# Editing an antibody Fv against competence protein ComFB

The target was competence protein ComFB from Alicyclobacillus: MPIVNVTEQLATQLLQDSEIYDLLKCKCEQCISDVLAMALNRLPARYVTTDTGRVFVNASYYLHPQLQSDIVTELTRSALQVSSHPHHAQQPKVADTP

The starting Fv, with each chain numbered sequentially, was: VH: QVQLVQSGAEVKKPGASVKVSCKASGYTNTHYRINWVRQAPGQGLEWMGWIWPLDDYANYAQKVQGRVTMTADTSTSTAYMDLRSLRSDDTAVYYCARVELVSKVSGMHVWGQGTTVTVSS VL: DIVMTQTPLSLSVTPGQPASISCKSSQSFVNSNGIIRLYWYLQKPGQPPQLLIYKLSNRASGVPDRFSGSGSGTDFTLKISRVEAEDVGIYYCMQTLQIPFTFGQGTKVEIK

Computed backbone of the complex, before any changes:
């Protein structure tokens, strides 16, 4: 039975379709991935099982405003953080420093 | 349904500061930005910056960087724009405008009525 | 900074006739998500600006269908199929592709 992480799917959609996207100074695939990874690491995973032919979680997630609110908050924080330290504009001088 | 009401007109001397308020009425949440846009007499619109009230995080246009501070008080649904070291070319109508972070309608769809700031000797 | 250039800066239209406003950006709206973050605002005399068109071609709530937005790359157009007296004011295009957000100079539309 296939499983899907709904938090990841919703976060990806919200980042692409919302005004949060406009907060990024660099919109390359790497910077977008950095935002998603950073936000998702601060959010709870929500794994669900899906029936054959159903790709996305049913409308119940649109009825859970707290999850959407938390995702919007963490995406916004992550977008601002990535924009403050864009790795494409800076090159580290010491690659081994933690 | 959200309305933005701004503070009243101000007359200031060069070198002074002005603080314009923008209060939201109706239902509000924390997932919005407040933009500040000004318009000098007979001129077009100039974006000054925005604030994200939840984290009190602001971003400013370079032209006003260092002279402007944007803040918000989520408990009163009020945003503030404080412009310091006023010059005569800061004479303008100052607008606040709300952008919902997650909405079908994007962009600045709710605007305040404007606050006239006059800077003269 | 992205410079948005509008033409014409002034437009005098006979009621019922079409109007067209051009907006050209100094930088292409090449985006990875298919969304063109170009906006149109109308400022009627004595009023704050109001949103007409968001994300290139979507009309804001209450905006009549005689208003349409289109374009790609660097070239964008607002069309009014039949200008009415209530359409008088100054029209601004705006980009949110990058900070700082910038407006065109405005196009004043008036009735002959």
């Amino acid at each position: 039975m296939p499983i899907v992480n709904v938090t990841e799917q919703l976060a990806t959609q919200l980042l692409q379709d919302s005004e949060i996207y406009d907060l990024l100074k660099c919109k390359c695939e790497q910077c977008i991935s950095d935002v998603l990874a950073m936000a998702l690491n601060r959010l709870p995973a929500r794994y669900v099982t899906t029936d054959t032919g159903r790709v996305f979680v049913n409308a119940s997630y649109y009825l859970h405003p707290q999850l959407q609110s938390d995702i919007v908050t963490e995406l916004t924080r992550s977008a601002l953080q990535v924009s403050s330290h864009p790795h494409h504009a800076q090159q580290p001088k010491v690659a081994d420093t933690p | 349904q959200v309305q933005l009401v701004q503070s009243g007109a101000e007359v200031k001397k060069p070198g002074a500061s002005v603080k314009v308020s923008c209060k939201a009425s109706g239902y509000t949440n924390t997932h919005y930005r407040i933009n500040w846009v000004r318009q000098a007499p007979g001129q077009g619109l100039e974006w000054m910056g925005w604030i994200w009230p939840l984290d009190d995080y602001a971003n400013y246009a370079q032209k006003v960087q260092g002279r402007v501070t944007m803040t918000a008080d989520t408990s009163t649904s009020t945003a503030y724009m404080d412009l310091r070291s006023l010059r005569s070319d800061d004479t303008a109508v100052y607008y606040c405008a709300r952008v919902e972070l997650v909405s079908k309608v994007s962009g600045m769809h709710v605007w305040g009525q404007g606050t006239t700031v006059t800077v003269s000797s | 900074d992205i410079v948005m250039t509008q033409t014409p800066l002034s437009l005098s239209v006979t009621p019922g006739q079409p109007a067209s406003i051009s907006c050209k950006s100094s930088q292409s709206f090449v985006n990875s998500n298919g969304i063109i973050r170009l906006y149109w605002y109308l400022q009627k005399p004595g009023q704050p600006p109001q949103l007409l068109i968001y994300k290139l071609s979507n009309r804001a709530s209450g905006v009549p269908d005689r208003f349409s937005g289109s374009g790609s790359g660097t070239d964008f157009t607002l069309k009014i199929s039949r200008v009415e007296a209530e359409d008088v004011g100054i029209y601004y295009c705006m980009q949110t592709l990058q900070i700082p957000f910038t407006f065109g100079q405005g196009t004043k539309v008036e009735i002959k």

Every structure and binding outcome here came from prediction, and none was measured.

## Heavy Trp50→Gln and light Asn33→Tyr

In the starting design, heavy Trp50 in CDR-H2 lay against target Leu23 and Leu80, while light Asn33 in CDR-L1 hydrogen-bonded to the backbone of target Gln16. With both edits applied, binding was predicted to weaken, and the start remained the current lead.

The variant could not be placed reliably. Putting a polar amide beside leucines may have hurt, but the edits' effects were not separated.

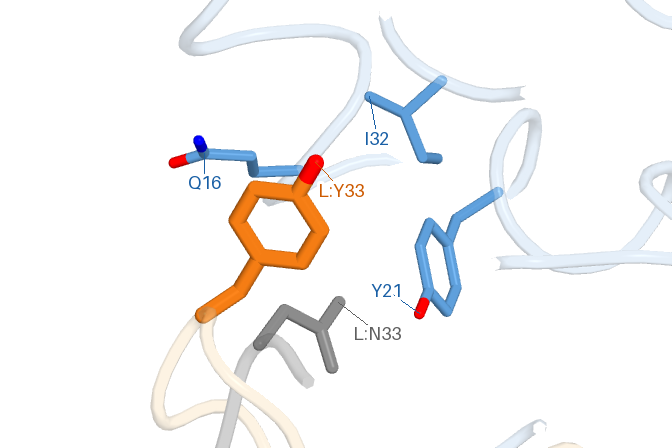
Light Asn33→Tyr is shown with the old side chain gray, the new one orange, and target Gln16, Tyr21 and Ile32 blue. Each close-up shows one of several predicted models, with close polar atoms joined by dashes; the text counts only contacts that most of the models share.

## Heavy Leu101→Phe and Gly107→Leu

Both CDR-H3 residues hydrogen-bonded to target Glu19 through their backbones, and heavy Leu101 also touched target Val72. Versus the current lead, this design was predicted to bind worse and was dropped.

No dependable binding geometry emerged. Both replacements added bulk, which may have distorted the loop around target Glu19.

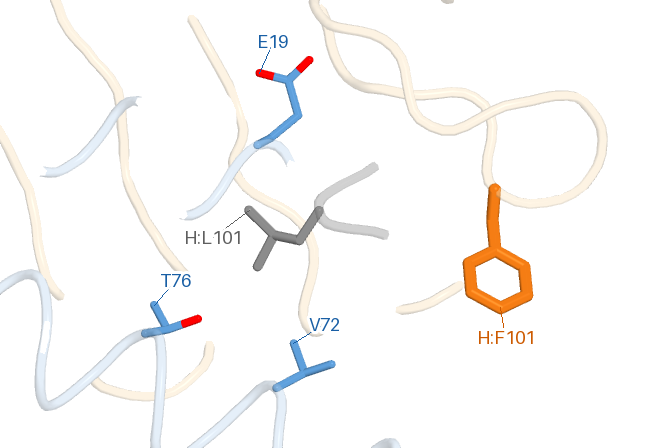
Heavy Leu101→Phe is laid onto the earlier design's pose, with target Glu19, Val72 and Thr76.

## Heavy Asp55→Phe and Tyr57→Thr, with light Leu97→Asp

In CDR-H2, heavy Asp55 formed a salt bridge with target Arg77, and heavy Tyr57 rested on target Leu80. The backbone of light Leu97 in CDR-L3 hydrogen-bonded to target Lys27. The triple mutant was expected to bind less avidly than the current lead and was set aside.

Its position on the target was too uncertain for contacts to explain the loss, and no single edit could be blamed.

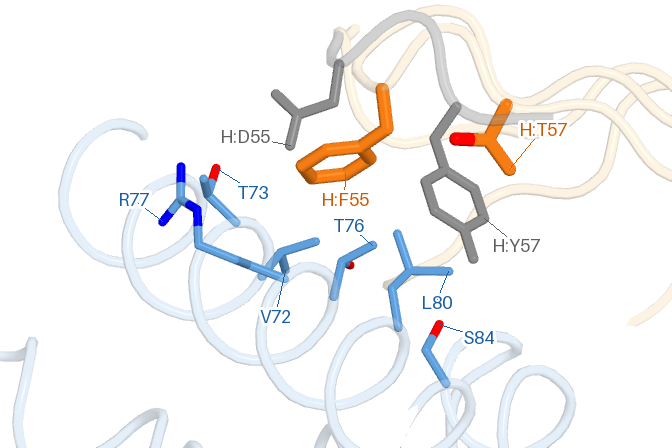
Heavy Asp55→Phe and Tyr57→Thr appear with target Val72, Thr73, Thr76, Arg77, Leu80 and Ser84.

## Heavy Trp52→Asn and Gly107→Tyr

Heavy Trp52 in CDR-H2 covered a helical patch made of target Thr73, Thr76, Arg77 and Leu80, while the backbone of heavy Gly107 bonded to target Glu19. According to the prediction, these edits made the binder worse at holding the target, so neither was kept.

Again the modelled placement was unreliable. Another loss with a large side chain at heavy 107 suggested limited room there, although heavy Asn52 could also have contributed.

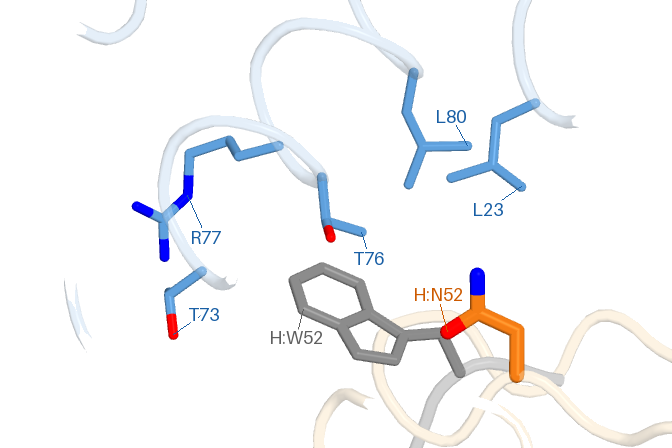
Heavy Trp52→Asn is shown with target Leu23, Thr73, Thr76, Arg77 and Leu80.

## Heavy Trp52→Val and Leu54→Ile, with light Ile99→Leu

Heavy Trp52 still covered that patch, with heavy Leu54 beside it on target Thr73. Light Ile99 in CDR-L3 only grazed target Asp22. With these edits applied, binding was predicted to strengthen, and this design became the current lead.

Heavy Val52 retained only target Leu80, heavy Ile54 made no consistent contact, and light Leu99 brushed target Asp22, Leu23 and Lys25. Elsewhere, heavy Asp55 shifted its packing from target Arg77 to Leu80, heavy His31 met target Thr73, and heavy Leu101 settled against target Glu19. Removing the bulky indole may have let the loops reseat, though no edit was isolated.

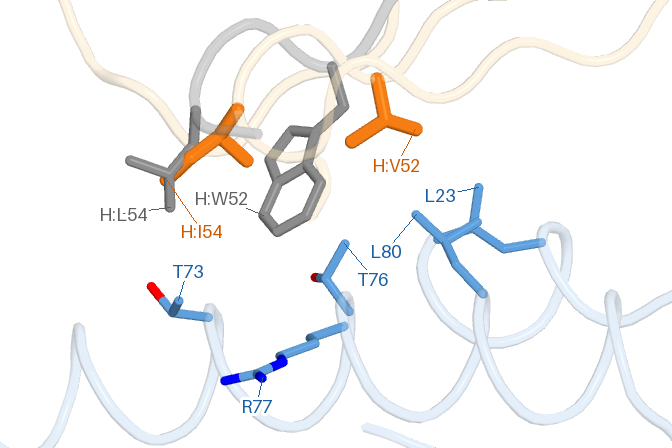
Heavy Trp52→Val and Leu54→Ile appear with target Leu23, Thr73, Thr76, Arg77 and Leu80.

## Heavy Asp55→Phe

Heavy Asp55 now sat against target Leu80. Versus the current lead, the phenylalanine variant was predicted to bind better, and it took over as lead.

The ring spread across target Thr73, Thr76, Arg77 and Leu80, the patch heavy Trp52 had once covered. Threonine methyl groups, leucine and the aliphatic stem of arginine offer a largely nonpolar surface, which probably suited a ring better than a carboxylate. The same edit had been part of a losing design earlier, with different companion edits and heavy Trp52 still present.

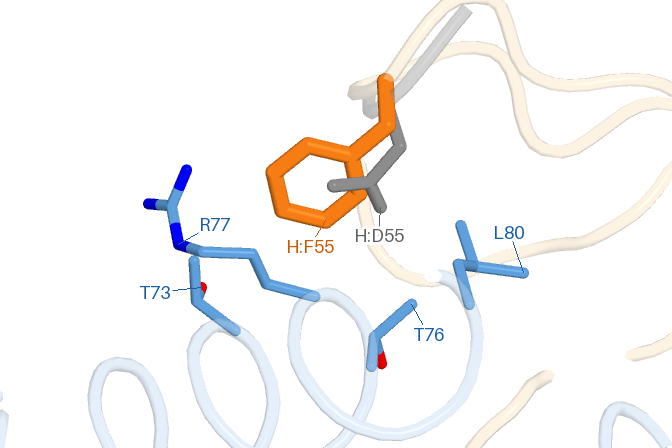
Heavy Asp55→Phe is shown with target Thr73, Thr76, Arg77 and Leu80.

## Light Asn33→Tyr and Ile35→Asn

In CDR-L1, light Asn33 bonded to the backbone of target Gln16, and light Ile35 leaned on target Asp17. The double mutant was expected to bind about as well as the current lead, which stayed in place.

Light Tyr33 lay against target Gln16, Tyr21 and Ile32, whereas light Asn35 only skimmed target Gln16 and Asp17. Gains and losses may have cancelled, or these positions may have mattered little.

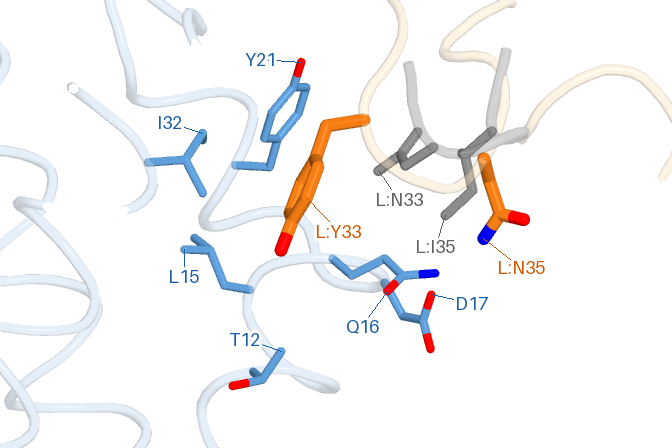
Light Asn33→Tyr and Ile35→Asn appear with target residues including Gln16, Asp17, Tyr21 and Ile32.

## Heavy Phe55→Leu and light Arg37→Tyr

Heavy Phe55 covered the helical patch. Light Arg37 in CDR-L1 bonded to the backbones of target Gln16 and Ser18, lay against Tyr21 and formed a salt bridge with Asp22. According to the prediction, the pair made the binder far worse at holding the target, and it was rejected.

Heavy Leu55 kept most of the patch, losing target Thr73. Light Tyr37 touched target Tyr21 and Lys27 but reproduced none of the arginine's polar bonds, and heavy Arg33 lost its salt bridge to target Glu19. Dismantling the light Arg37 network seemed the likeliest cause, though that edit was not tested alone.

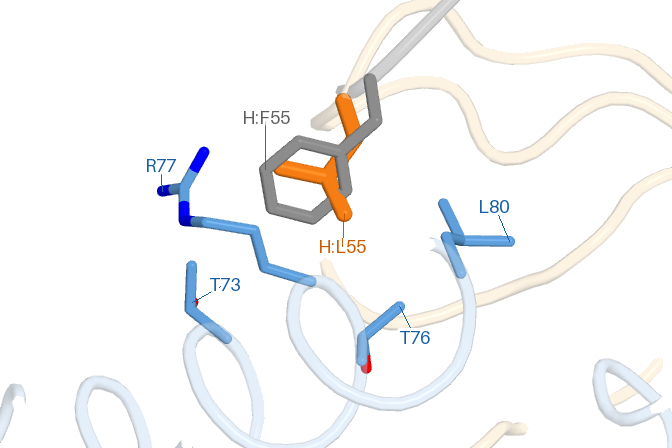
Heavy Phe55→Leu is shown with target Thr73, Thr76, Arg77 and Leu80.

## Heavy Arg33→Thr and Ile54→Leu

Heavy Arg33 in CDR-H1 formed a salt bridge with target Glu19 and bonded to its backbone, while heavy Ile54 had no stable partner. With both edits applied, binding was predicted to strengthen, making this the current lead.

Heavy Thr33 only just reached target Leu23, and the restored heavy Leu54 grazed target Thr73. However, heavy Val52 gained packing against target Leu23, heavy Leu101 reached target Ile20, and heavy His31 moved its hydrogen bond from target Ser69 to Thr73. A shorter residue at heavy 33 may have allowed packing worth more than the salt bridge, but the credit belonged to the pair.

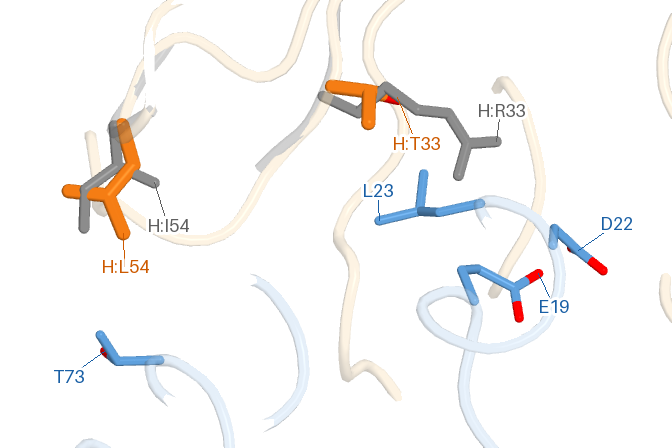
Heavy Arg33→Thr and Ile54→Leu appear with target Glu19, Asp22, Leu23 and Thr73.

## Heavy His31→Ser and Val102→Ile

Heavy His31 in CDR-H1 touched target Ser69 and Val72 and bonded to Thr73. Heavy Val102 in CDR-H3 sat against target Leu14 and Val72. Versus the current lead, this design was predicted to bind worse and was discarded.

Heavy Ser31 made only glancing contact, heavy Ile102 lost target Leu14, and heavy Leu101 lost its backbone bond to target Glu19. Serine may have been too short, or isoleucine may have displaced CDR-H3.

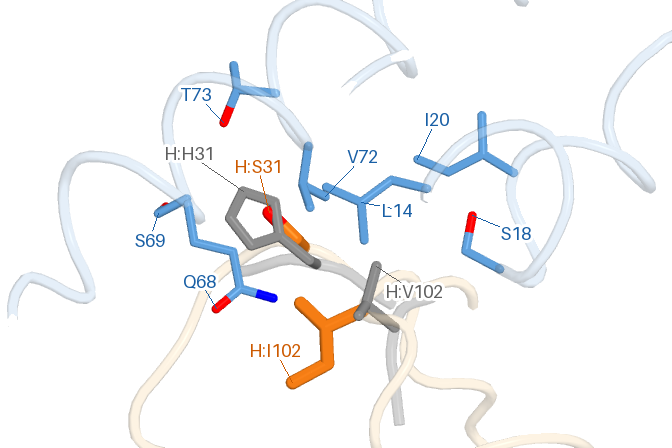
Heavy His31→Ser and Val102→Ile appear with target residues including Leu14, Ser69, Val72 and Thr73.

## Heavy Val52→Ile and Ser106→Thr

Heavy Val52 touched target Leu23 and Leu80, and heavy Ser106 in CDR-H3 hydrogen-bonded to target Glu19. The double mutant was expected to bind less avidly than the current lead and was not kept.

Both replacements preserved those contacts, and heavy Ile52 added target Thr76, but heavy Leu101 lost target Ile20. The extra bulk at either site may have nudged CDR-H3 away, although the contacts offered only a thin explanation.

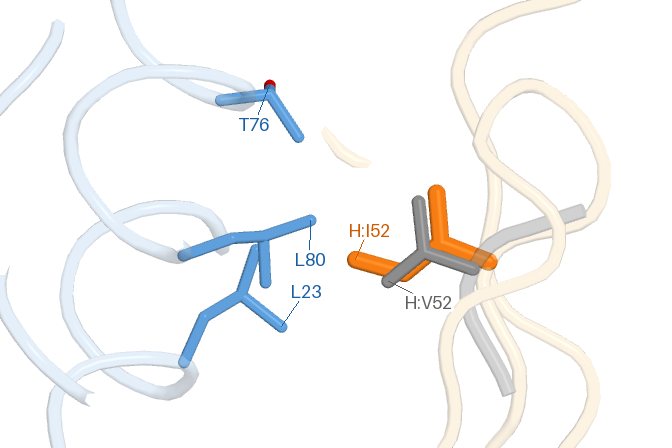
Heavy Val52→Ile is shown with target Leu23, Thr76 and Leu80.

## Light Asn31→Gln, Asn33→His and Leu97→Gln

Light Asn31 had no regular target partner, light Asn33 now only brushed target Gln16, and the backbone of light Leu97 bonded to target Lys27. According to the prediction, these edits left the binder about as good at holding the target, so the current lead stood.

Light Gln31 remained unengaged, light His33 rested on target Gln16, and light Arg37 lost packing against target Asp22. Light Gln97 kept the bond to target Lys27, presumably because a backbone contact depends little on the side chain.

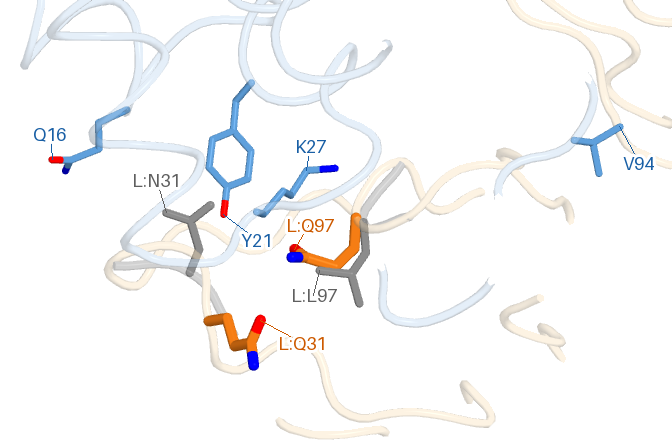
Light Leu97→Gln and Asn31→Gln appear with target Gln16, Tyr21, Lys27 and Val94.

## Light Lys55→His

Light Lys55 in CDR-L2 bonded to the backbone of target Asp17 and formed a salt bridge with target Glu19. With this edit applied, binding was predicted to stay essentially unchanged, and lysine was retained.

Light His55 hydrogen-bonded to target Glu19, suggesting that a polar partner sufficed here without a full positive charge.

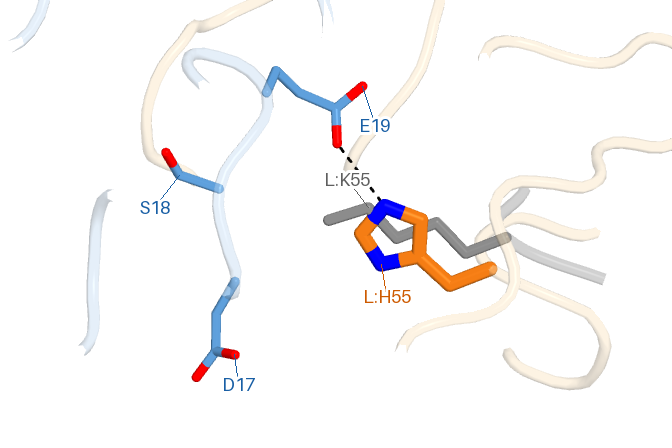
Light Lys55→His is shown with target Asp17, Ser18 and Glu19.

## Light Ser32→Lys

Light Ser32 in CDR-L1 made no lasting contact with the target. Versus the current lead, the lysine variant was predicted to bind about equally well and was not adopted.

Light Lys32 formed a salt bridge with target Glu29, and light Val30 met target Pro98. A peripheral ion pair competes with water and restrains a flexible side chain, which may have offset any gain.

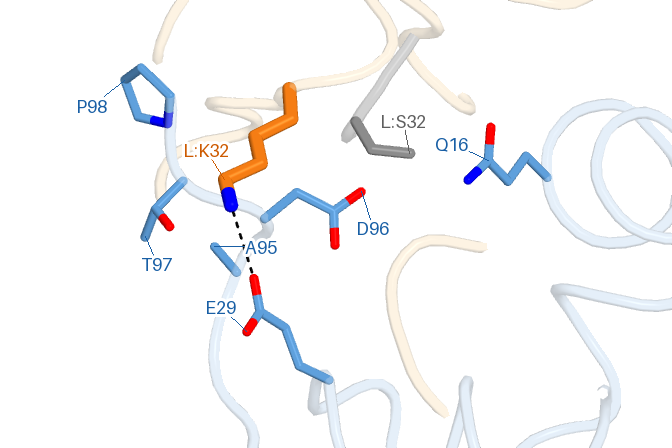
Light Ser32→Lys appears with target residues including Gln16, Glu29 and Pro98.

## Heavy Val52→Tyr, Leu54→Asn and Ser106→Ala

Heavy Val52 lay against target Leu23 and Leu80, heavy Leu54 grazed target Thr73, and heavy Ser106 bonded to target Glu19. The triple mutant was expected to bind less avidly than the current lead and was dropped.

Heavy Tyr52 traded target Leu23 for Thr76, heavy Asn54 found no consistent partner, and heavy Ala106 touched target Glu19 without hydrogen-bonding to it. The missing serine hydroxyl or renewed bulk at heavy 52 could each have contributed.

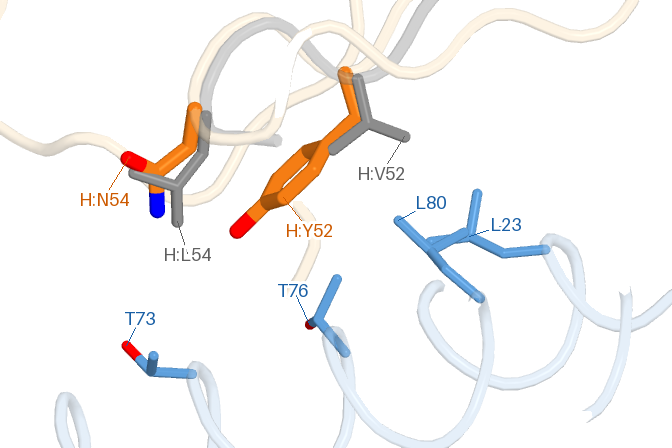
Heavy Val52→Tyr and Leu54→Asn appear with target Leu23, Thr73, Thr76 and Leu80.

## Heavy Asn59→Asp

Heavy Asn59 in CDR-H2 lightly contacted target Lys25. According to the prediction, the edit made the binder no clearly better or worse at holding the target, and it was not carried forward.

Heavy Asp59 formed a salt bridge with that loop lysine, while heavy Val52 lost target Leu23. The ion pair may have been worth little, or the lost packing may have balanced it.

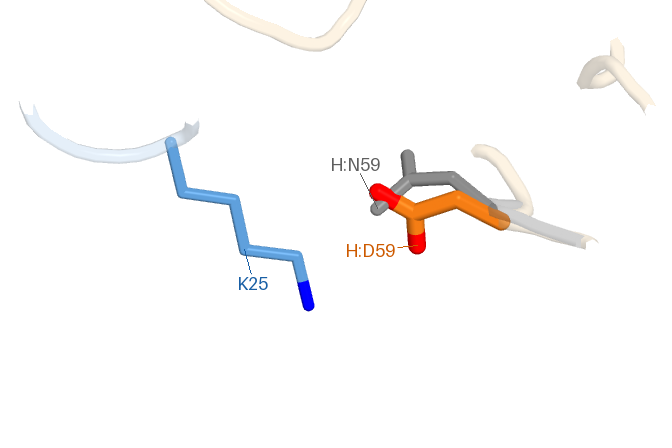
Heavy Asn59→Asp is shown with target Lys25.

## Heavy Tyr57→Thr

Heavy Tyr57 rested on target Leu80 and hydrogen-bonded to target Ser84. The threonine mutant was expected to bind much as the current lead did, so tyrosine stayed.

Heavy Thr57 kept the contact with target Leu80 but lost the hydrogen bond, suggesting that both the ring and that bond were dispensable.

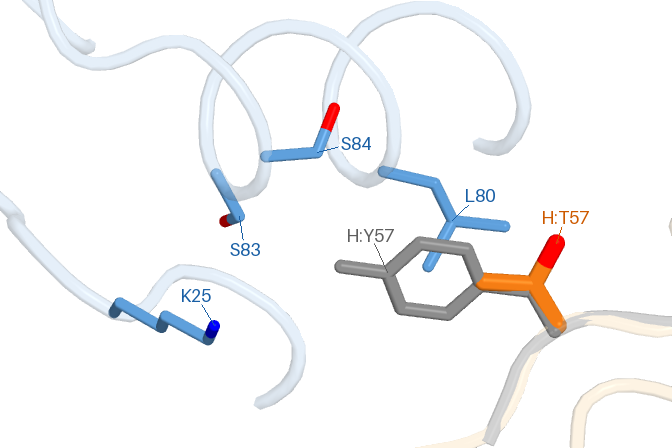
Heavy Tyr57→Thr is shown with target Lys25, Leu80, Ser83 and Ser84.

## The final design and what the predictions favored

The best design differed from the start by heavy Arg33→Thr, Trp52→Val and Asp55→Phe, plus light Ile99→Leu. It was predicted to bind far better than the start, with a confidently modelled interface.

Its sequence was: VH: QVQLVQSGAEVKKPGASVKVSCKASGYTNTHYTINWVRQAPGQGLEWMGWIVPLFDYANYAQKVQGRVTMTADTSTSTAYMDLRSLRSDDTAVYYCARVELVSKVSGMHVWGQGTTVTVSS VL: DIVMTQTPLSLSVTPGQPASISCKSSQSFVNSNGIIRLYWYLQKPGQPPQLLIYKLSNRASGVPDRFSGSGSGTDFTLKISRVEAEDVGIYYCMQTLQLPFTFGQGTKVEIK

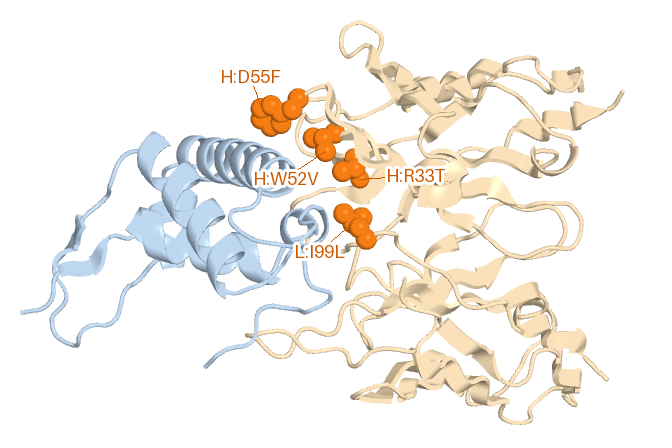
The final complex is shown with the target pale blue, the binder pale orange and side chains that differ from the start as orange spheres.

The predictions favored nonpolar cover for target Leu23 and the helical face bearing Thr76, Arg77 and Leu80. Phenylalanine at heavy 55 had the clearest support, alongside heavy Trp50 and a compact valine at heavy 52. Aliphatic heavy Leu101 and Val102 extended that cover to target Leu14, Ile20 and Val72, while heavy His31 bonded to target Thr73 and a short threonine occupied heavy 33.

The target's acidic stretch was best served by polar partners. Heavy Ser106, light Tyr39, light Lys55 and the backbone of heavy Leu101 surrounded target Glu19, and light Arg37 and Thr96 held target Asp22. Heavy 57 accepted threonine and light 55 accepted histidine, while added salt bridges to target Lys25 or Glu29 brought no predicted gain.

Although the evidence came from combined edits, the predictions argued against enlarging heavy Val52 or the CDR-H3 contact residues, including heavy Gly107, against shrinking heavy Trp50 or His31, and most strongly against giving up light Arg37.